A valine in a loop of the target, the ribosomal-protein-alanine N-acetyltransferase of Psychrosphaera, marks this binding site: both helices of a 67-residue minibinder rest against it. All structures and outcomes here are computed predictions rather than measurements, and real binding may differ.

Target sequence: MQLSQLKQFKKTNLVAKIEILELNQAHIPLLVEIDERSHLSPWSQKIFESSFNARSHNFYMQKDCEILGYYFAEFVVGDMTLENICIAPEHQGKGLAKKLMTHLIEHAKSLNTENMFLEVRESNNKAISLYESYQFEVTGKRKEYYSVPNSTARETALLMKRSFV

Starting binder: MTSEERNRQAHVKQQGFNLERVLKLVAEKLDAALKKAGGGAAAEAARKFYFGVAESEIGSFIAVLKL

Here is the predicted structure of the unmutated complex.
């Protein structure tokens, strides 16, 4: 075995430990727990249940049988909507969001997606920068859309779109 | 209002915006398909397909309203 082949084998084994797999309803109890720790407005179990339908494209990232993050998307006749994306707090800051976003974009391309849409809190600069790096652009705003914890104030949502054409 | 009810209402609102966008897309794609088909069996197939998409999306939204 040549040294170059050994180096590639070690690199491949490190990468092969992280998998992205399709979600099913049996995962929901674990997702509810992660979502509650991760989002200001977490999804309930009922919302997760309603998000498995004929148009769903829902995936999770795992390592050593632990869910690191997930996304929920819906595809309808050329349009994809990113409904929820999450990296568990204890796994953030390790480039995992980019890995998950790359999978989402490649999956969308495999479906011949024409446009992808998402909404994001105007204050979430990290997410906005991430989405811009994946060719999303701001197309609008919805003022007073998101609730602010412990406040009657509401936060603006940015509407973002990526074209695949 | 509880945080759970706030989150449910936010979800309903988001799904309503998504439905509006999708129904506009369906209308545009149906119109294009009918123009291409010109009539006959191809037009009938296009109507059946896109009416089915619209009905399914509306049904999904109704299920969201019942949460």
């Amino acid at each position: 075995m040549q040294l170059s082949q050994l180096k590639q084998f070690k690199k491949t084994n490190l990468v092969a430990k992280i998998e992205i797999l399709e979600l099913n309803q049996a995962h929901i109890p674990l997702l509810v727990e992660i979502d509650e720790r991760s989002h200001l407005s977490p999804w309930s179990q009922k919302i997760f249940e309603s998000s498995f339908n004929a148009r769903s494209h829902n995936f999770y990232m795992q390592k050593d049988c632990e869910i690191l993050g997930y996304y929920f998307a819906e595809f309808v006749v050329g349009d994809m909507t990113l409904e929820n994306i999450c990296i568990a707090p204890e796994h953030q800051g390790k480039g995992l969001a980019k890995k998950l976003m790359t999978h989402l974009i490649e999956h969308a391309k495999s479906l011949n997606t024409e446009n992808m849409f998402l909404e994001v809190r105007e204050s979430n600069n990290k997410a906005i920068s991430l989405y811009e790096s994946y060719q999303f652009e701001v197309t609008g705003k919805r003022k007073e859309y998101y609730s602010v914890p412990n406040s009657t104030a509401r936060e603006t949502a940015l509407l973002m779109k990526r074209s695949f054409v | 209002m509880t945080s759970e009810e706030r989150n449910r209402q936010a979800h309903v609102k988001q799904q309503g915006f998504n439905l509006e966008r999708v129904l506009k897309l369906v209308a545009e794609k149906l119109d294009a398909a009918l123009k291409k088909a010109g009539g006959g069996a191809a037009a009938e197939a296009a109507r059946k397909f896109y009416f089915g998409v619209a009905e399914s999306e509306i049904g999904s939204f109704i299920a969201v309203l019942k949460l």

That valine is target Val77, which forms a small nonpolar patch with Val76, flanked by the charged Arg55, Asp79 and Glu114. The binder's first helix runs from target Ser41, past Tyr145 and Phe117, to this patch. Its second helix crosses the patch and reaches target Arg55.

## Round 1: F17Q

The aromatic-to-amide mutation F17Q in the binder is predicted to weaken binding to the target. Phe17, on the first helix, lies against target Arg142 and Tyr145. Glutamine keeps contact with Arg142 and hydrogen bonds to it, but leaves Tyr145, and binder Phe49 also comes off target Val77. The neutral hydrogen bond apparently does not repay the lost packing, and Phe17 stays.

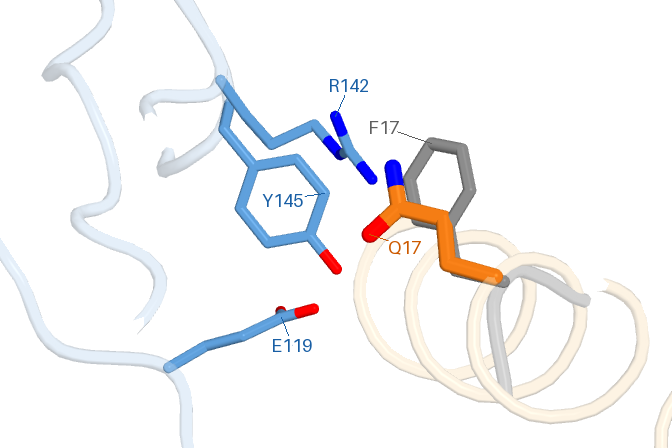
F17Q with target Glu119, Arg142 and Tyr145, showing the old side chain in gray, the new one in orange and target residues in blue. Each close-up shows one of several predicted models, with close polar atoms joined by dashes; the discussion ignores those that don't recur across predictions.

## Round 2: L25Y

If L25Y were made, binding would be expected to suffer badly relative to the starting design. Leu25, on the first helix, fits against target Val77 and Asp79. The tyrosine variant has no reliable modelled placement, so its contacts are unknown, though the ring may be too large for this spot. The starting design is kept.

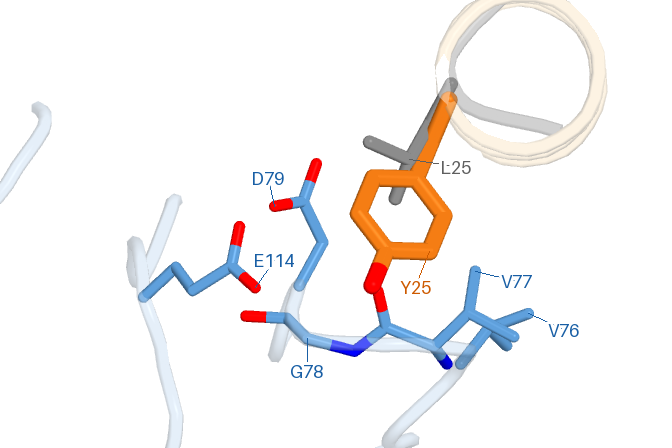
L25Y laid onto the earlier design's pose, with target Val76, Val77, Asp79 and Glu114.

## Round 3: E57L

The E57L variant, set against the starting design, is predicted to be a far stronger binder. Glu57, on the second helix, lies against target Arg55 and Val76 and forms a salt bridge with the arginine. Leucine gives up the bridge but touches both residues, and a nonpolar side chain probably suits the valine and the arginine's hydrocarbon stem better than a carboxylate does.

Contacts along the first helix change too. Binder His11 gains target Trp43, and binder Gln14 reaches target Glu119 and Tyr145, while hydrogen bonds to target Glu83 and the Pro42 backbone disappear. E57L is carried forward as the best design so far.

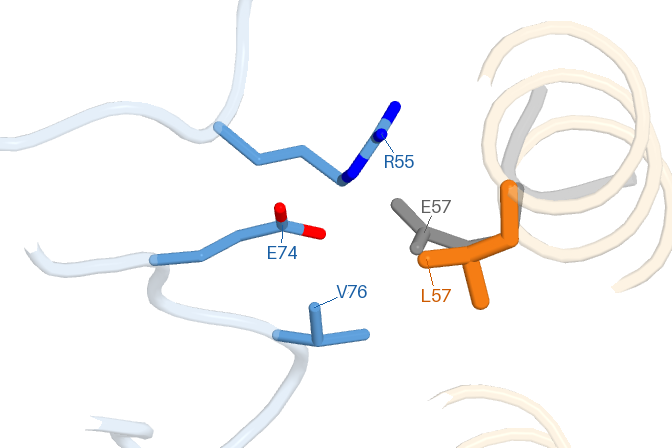
E57L with target Arg55, Glu74 and Val76.

## Round 4: L25Y with Leu57 in place

Predicted binding strength for the L25Y variant is far lower than for the best design so far. Where binder Leu25 touches target Val77 and Asp79, tyrosine holds only Val77. A large loss on both backgrounds suggests that the ring itself fits poorly beside this loop, and Leu25 stays.

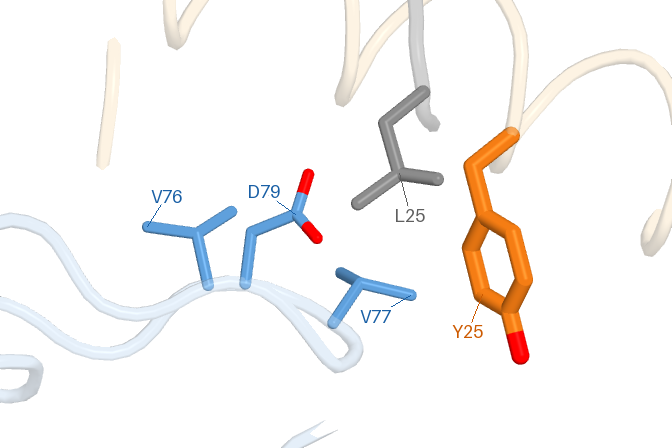
L25Y with target Val76, Val77 and Asp79.

## Round 5: S60F

The small-to-aromatic mutation S60F in the binder weakens modelled binding. Ser60, on the second helix, hydrogen bonds to target Arg55. Phenylalanine can only lean on the arginine, and a backbone hydrogen bond from binder Ser56 to it is also lost. The first helix regains hydrogen bonds to target Pro42 and Glu83, but the polar contacts with Arg55 seem to matter more. The mutation is dropped.

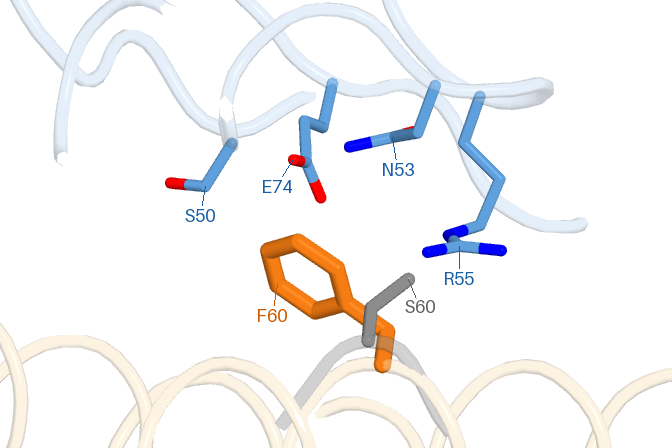
S60F with target Ser50, Asn53, Arg55 and Glu74.

## Round 6: Q14R

If Q14R were made, predicted binding would be essentially untouched. Gln14, on the first helix, hydrogen bonds to target Glu119 and rests on Tyr145. Arginine keeps Tyr145 but switches to target Glu83, forming a salt bridge and a hydrogen bond to its backbone, and binder Gln15 also bonds to Glu83. Exchanging one acidic partner for another looks like an even trade, and Gln14 is kept.

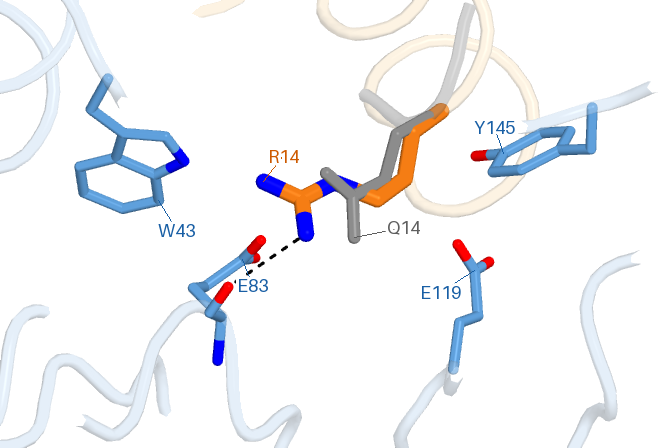
Q14R with target Trp43, Glu83, Glu119 and Tyr145.

## Round 7: R21T

The R21T variant, set against the best design so far, is computed to be a much weaker binder. Arg21, on the first helix, forms a salt bridge with target Asp79, hydrogen bonds to Thr81 and lies against Phe117. Threonine is short and uncharged, so it probably cannot span these partners, and the variant cannot be placed on the target with confidence. Arg21 stays.

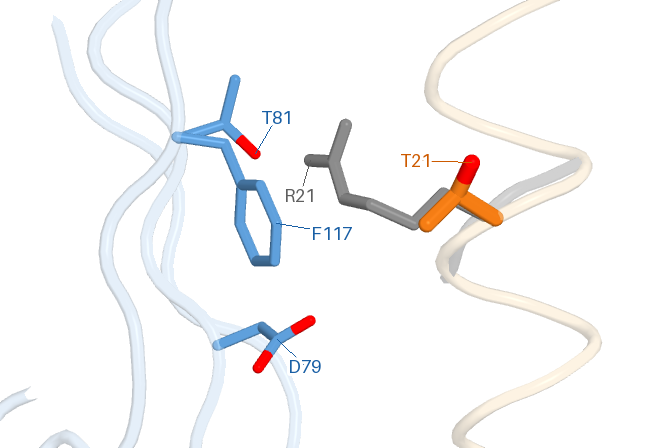
R21T laid onto the earlier design's pose, with target Asp79, Thr81 and Phe117.

## Round 8: L25S

Modelled binding strength for the L25S variant seems level with the best design so far. Serine replaces leucine's packing against target Val77 and Asp79 with a hydrogen bond to Asp79. Among other shifts, binder Lys29 and Phe49 gain contacts with Val77, while binder Arg21 loses its salt bridge. Since serine is tolerated and tyrosine is not, size appears to matter more here than polarity. Leu25 is retained.

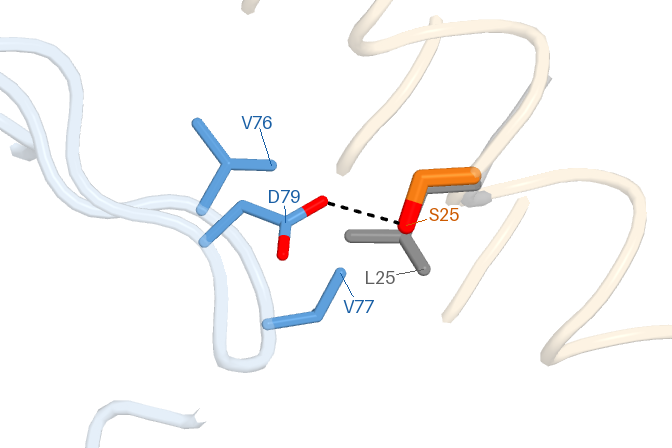
L25S with target Val76, Val77 and Asp79.

## Round 9: R21W

The charged-to-aromatic mutation R21W in the binder is predicted to weaken binding greatly. No dependable bound arrangement emerges for the variant. Tryptophan could in principle lie against target Phe117, but it lacks the charge and flexible reach that arginine offers to Asp79 and Thr81. Bulk alone seems no substitute, and the mutation is dropped.

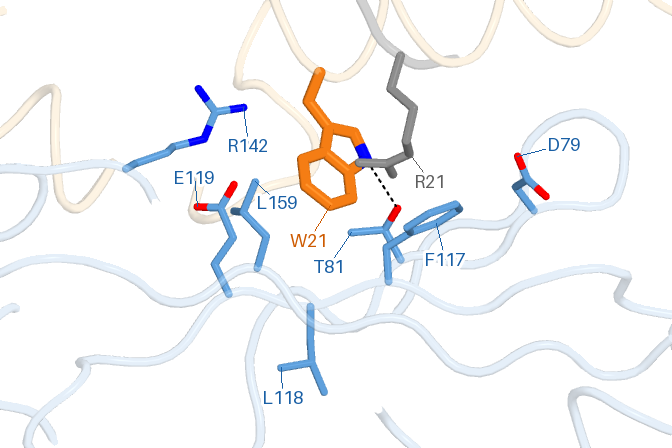
R21W with target residues including Asp79, Thr81, Phe117 and Glu119.

## Round 10: R6L

If R6L were made, binding would be expected to be severely compromised. Arg6, early in the first helix, only grazes target Ser147, Ser151 and Arg154. With leucine the binder is modelled in a different pose, where Leu6 meets target Ile85, Ala97 and Leu130. The arginine's faint contacts do not explain so large a loss, though a new exposed nonpolar group may favor a competing placement. Arg6 stays.

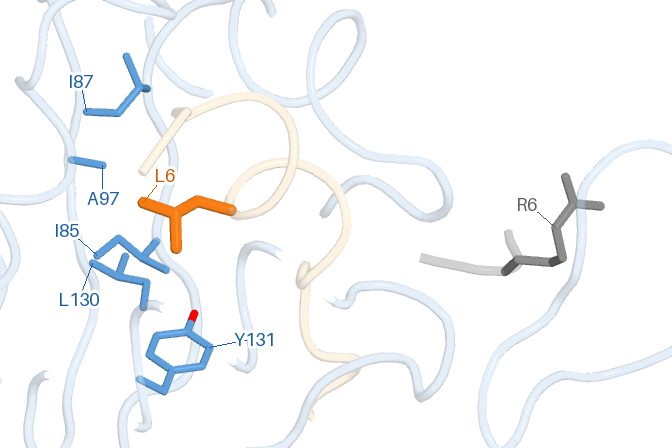
R6L with the old binder laid onto the new pose, beside target Ile85, Ile87, Ala97, Leu130 and Tyr131.

## Round 11: V53W

The V53W variant, set against the best design so far, is predicted to bind far more weakly. Val53, on the second helix, just brushes target Val76, whereas tryptophan spreads across target Arg55, Val76 and Val77. More contact need not mean a better fit, and the large ring may disturb how the helices sit on the patch. Val53 is kept.

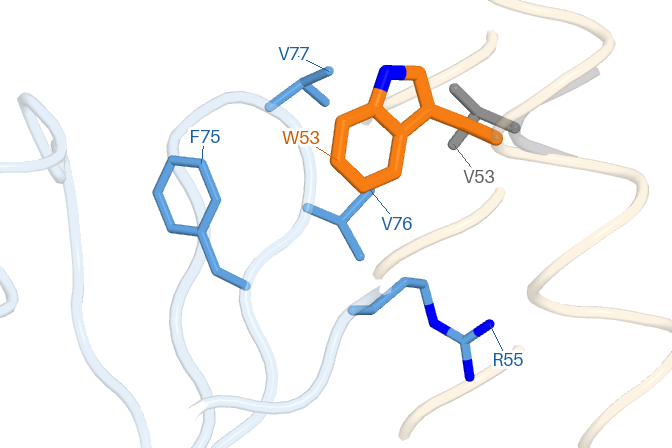
V53W with target Arg55, Phe75, Val76 and Val77.

## Round 12: K13Y

Computed binding strength for the K13Y variant is about level with the best design so far. Lys13, on the first helix, sits near the like charge of target Arg154. Tyrosine removes that pairing but only skims target Tyr145. Binder Phe17 gains target Leu159, and binder Phe49 and Val53 gain Val77, with no net benefit. The charge repulsion is probably minor, and Lys13 stays.

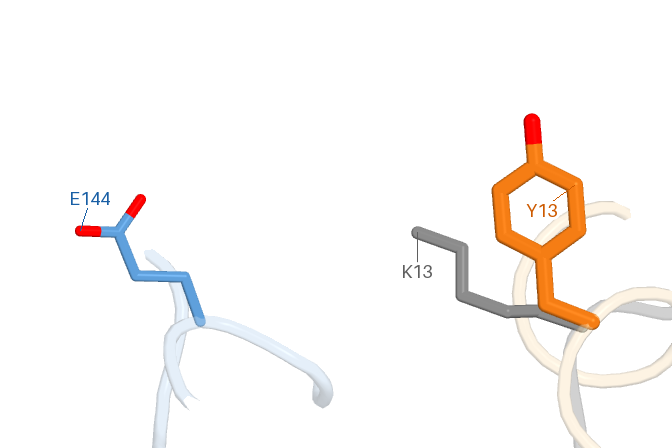
K13Y with target Glu144.

## Round 13: V26I

The conservative mutation V26I in the binder leaves predicted binding much as it is. Val26, on the first helix, has only glancing contact with target Val76 and Val77, and the same holds for isoleucine, although binder Phe49 now meets Val77. There seems to be room for the extra carbon but little use for it. Val26 is retained.

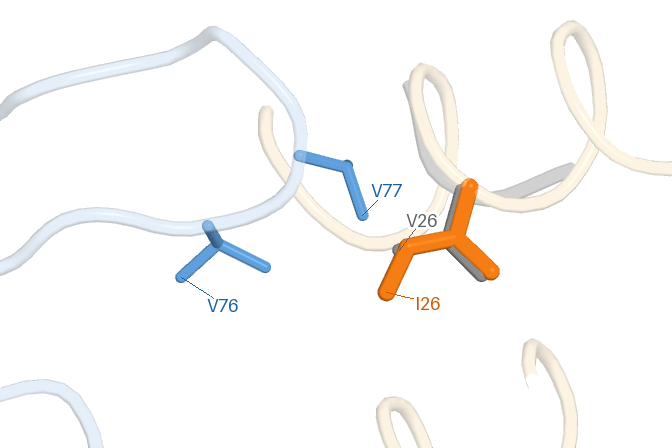
V26I with target Val76 and Val77.

## Round 14: R21A

If R21A were made, predicted binding would fall sharply. Alanine removes nearly all of the side chain that reaches target Asp79, Thr81 and Phe117, and the variant's position on the target is uncertain. With small, polar and aromatic replacements all faring badly, arginine's combination of length, charge and hydrogen bonding is probably what counts. Arg21 stays.

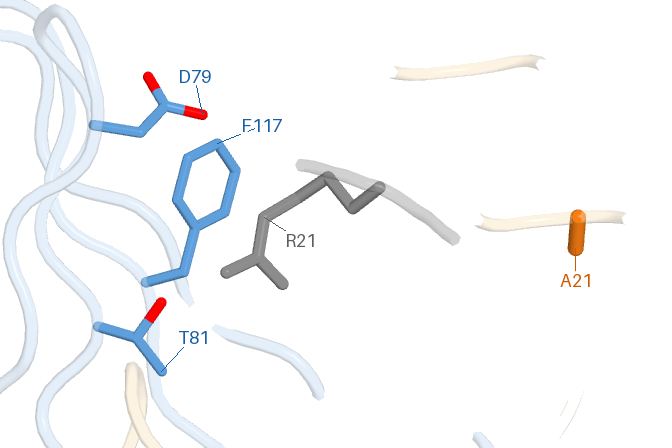
R21A laid onto the earlier design's pose, with target Asp79, Thr81 and Phe117.

## Round 15: V26F

The V26F variant, set against the best design so far, is modelled as a much weaker binder. Valine's light touch on target Val76 and Val77 gives way to no consistent target contact. That small change hardly explains the result. Since isoleucine is tolerated, the bulkier ring may upset the binder's own packing. The mutation is dropped.

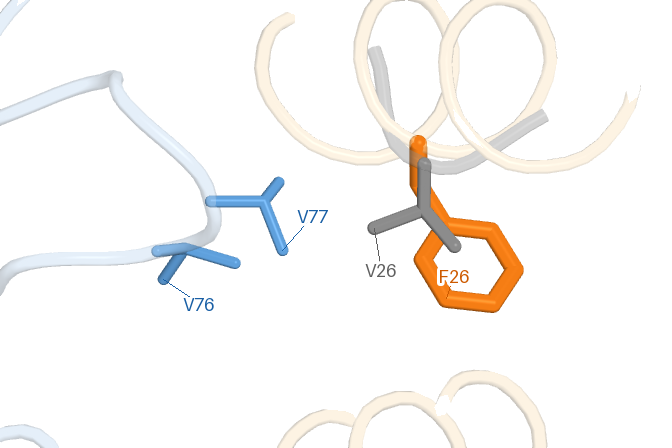
V26F with target Val76 and Val77.

## Round 16: V53N

Predicted binding strength for the V53N variant is far lower than for the best design so far. Binder Val53 makes only slight contact with target Val76, yet with asparagine no trustworthy pose is found. Together with V53W, this suggests that the position needs a side chain both compact and nonpolar, perhaps to support the helices beside the patch. Val53 stays.

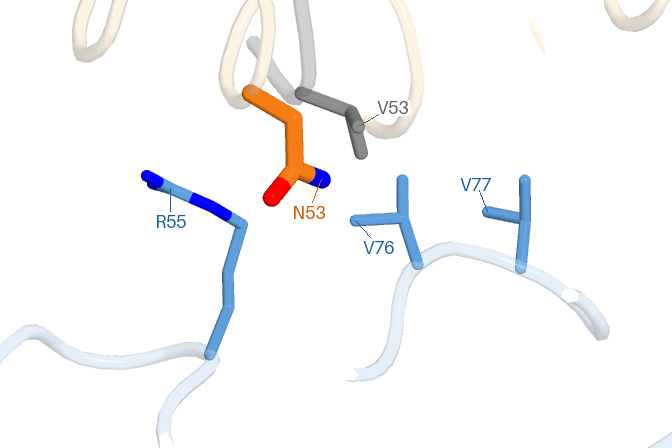
V53N laid onto the earlier design's pose, with target Arg55, Val76 and Val77.

## Round 17: F17E

The aromatic-to-acidic mutation F17E in the binder leaves modelled binding about the same. Glutamate loses the ring's contact with target Tyr145 and approaches the like charge of Glu119, but stays against Arg142 and forms a salt bridge with it. Binder Gln14 adds a backbone hydrogen bond to Tyr145. The bridge may compensate in a way that neutral glutamine cannot, although F17Q is tested only on the starting design. Phe17 is kept.

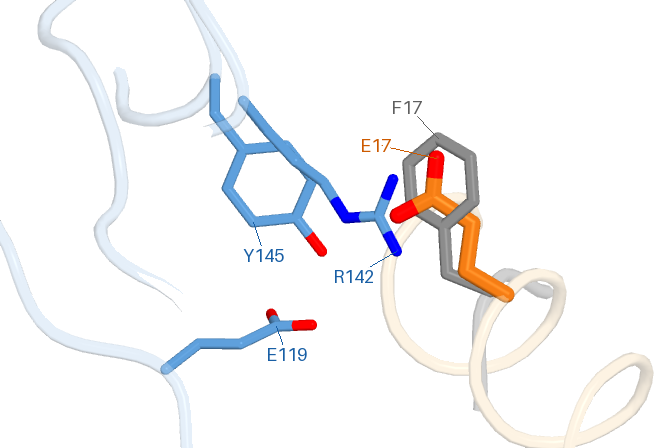
F17E with target Glu119, Arg142 and Tyr145.

## Round 18: V22N

If V22N were made, binding would be expected to improve on the best design so far. Val22, on the first helix, rests against target Val76, and so does asparagine. Elsewhere, binder Phe49 and Val53 settle onto target Val77, while binder Gln14 leaves target Tyr145 and binder Arg21 loses its salt bridge to Asp79. Closer seating on Val77 may help, but K13Y gains the same contacts without benefit, so the cause is unclear. V22N is carried forward.

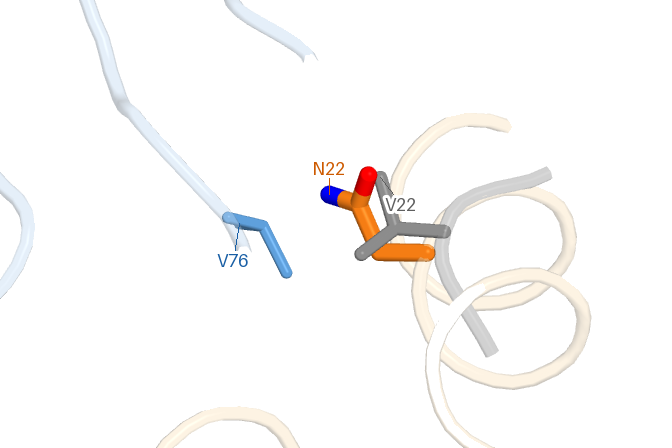
V22N with target Val76.

## The best design and what the target favors

The best design overall is V22N/E57L, which has a confidently modelled interface and is predicted to bind far better than the start.

Final binder: MTSEERNRQAHVKQQGFNLERNLKLVAEKLDAALKKAGGGAAAEAARKFYFGVAESLIGSFIAVLKL

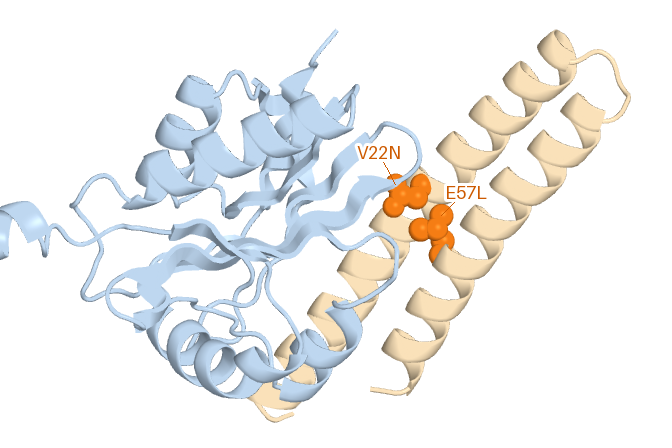
The final complex, with the target in pale blue, the binder in pale orange and the side chains changed by V22N/E57L as orange spheres.

The predictions favor a binder that covers target Val76 and Val77 closely without crowding them. Binder position 57 does much better with leucine than glutamate, even at the cost of a salt bridge, and position 22 prefers asparagine to valine. Position 53 favors valine, position 26 accepts valine or isoleucine, and position 25 accepts leucine or serine. Binder Lys29, Phe49 and Tyr50 complete the cover of Val77, though no round varies them.

Around this patch, the predictions favor binder Arg21 reaching target Thr81 and Phe117, and binder Ser60 hydrogen bonding to target Arg55. Binder position 17 can meet target Arg142 with either a phenyl ring or a carboxylate, and positions 13 and 14 tolerate the replacements tried. The changes to avoid in the binder, as modelled, are aromatic rings at 25, 26, 53 or 60, asparagine at 53, glutamine at 17, leucine at 6, and loss of Arg21.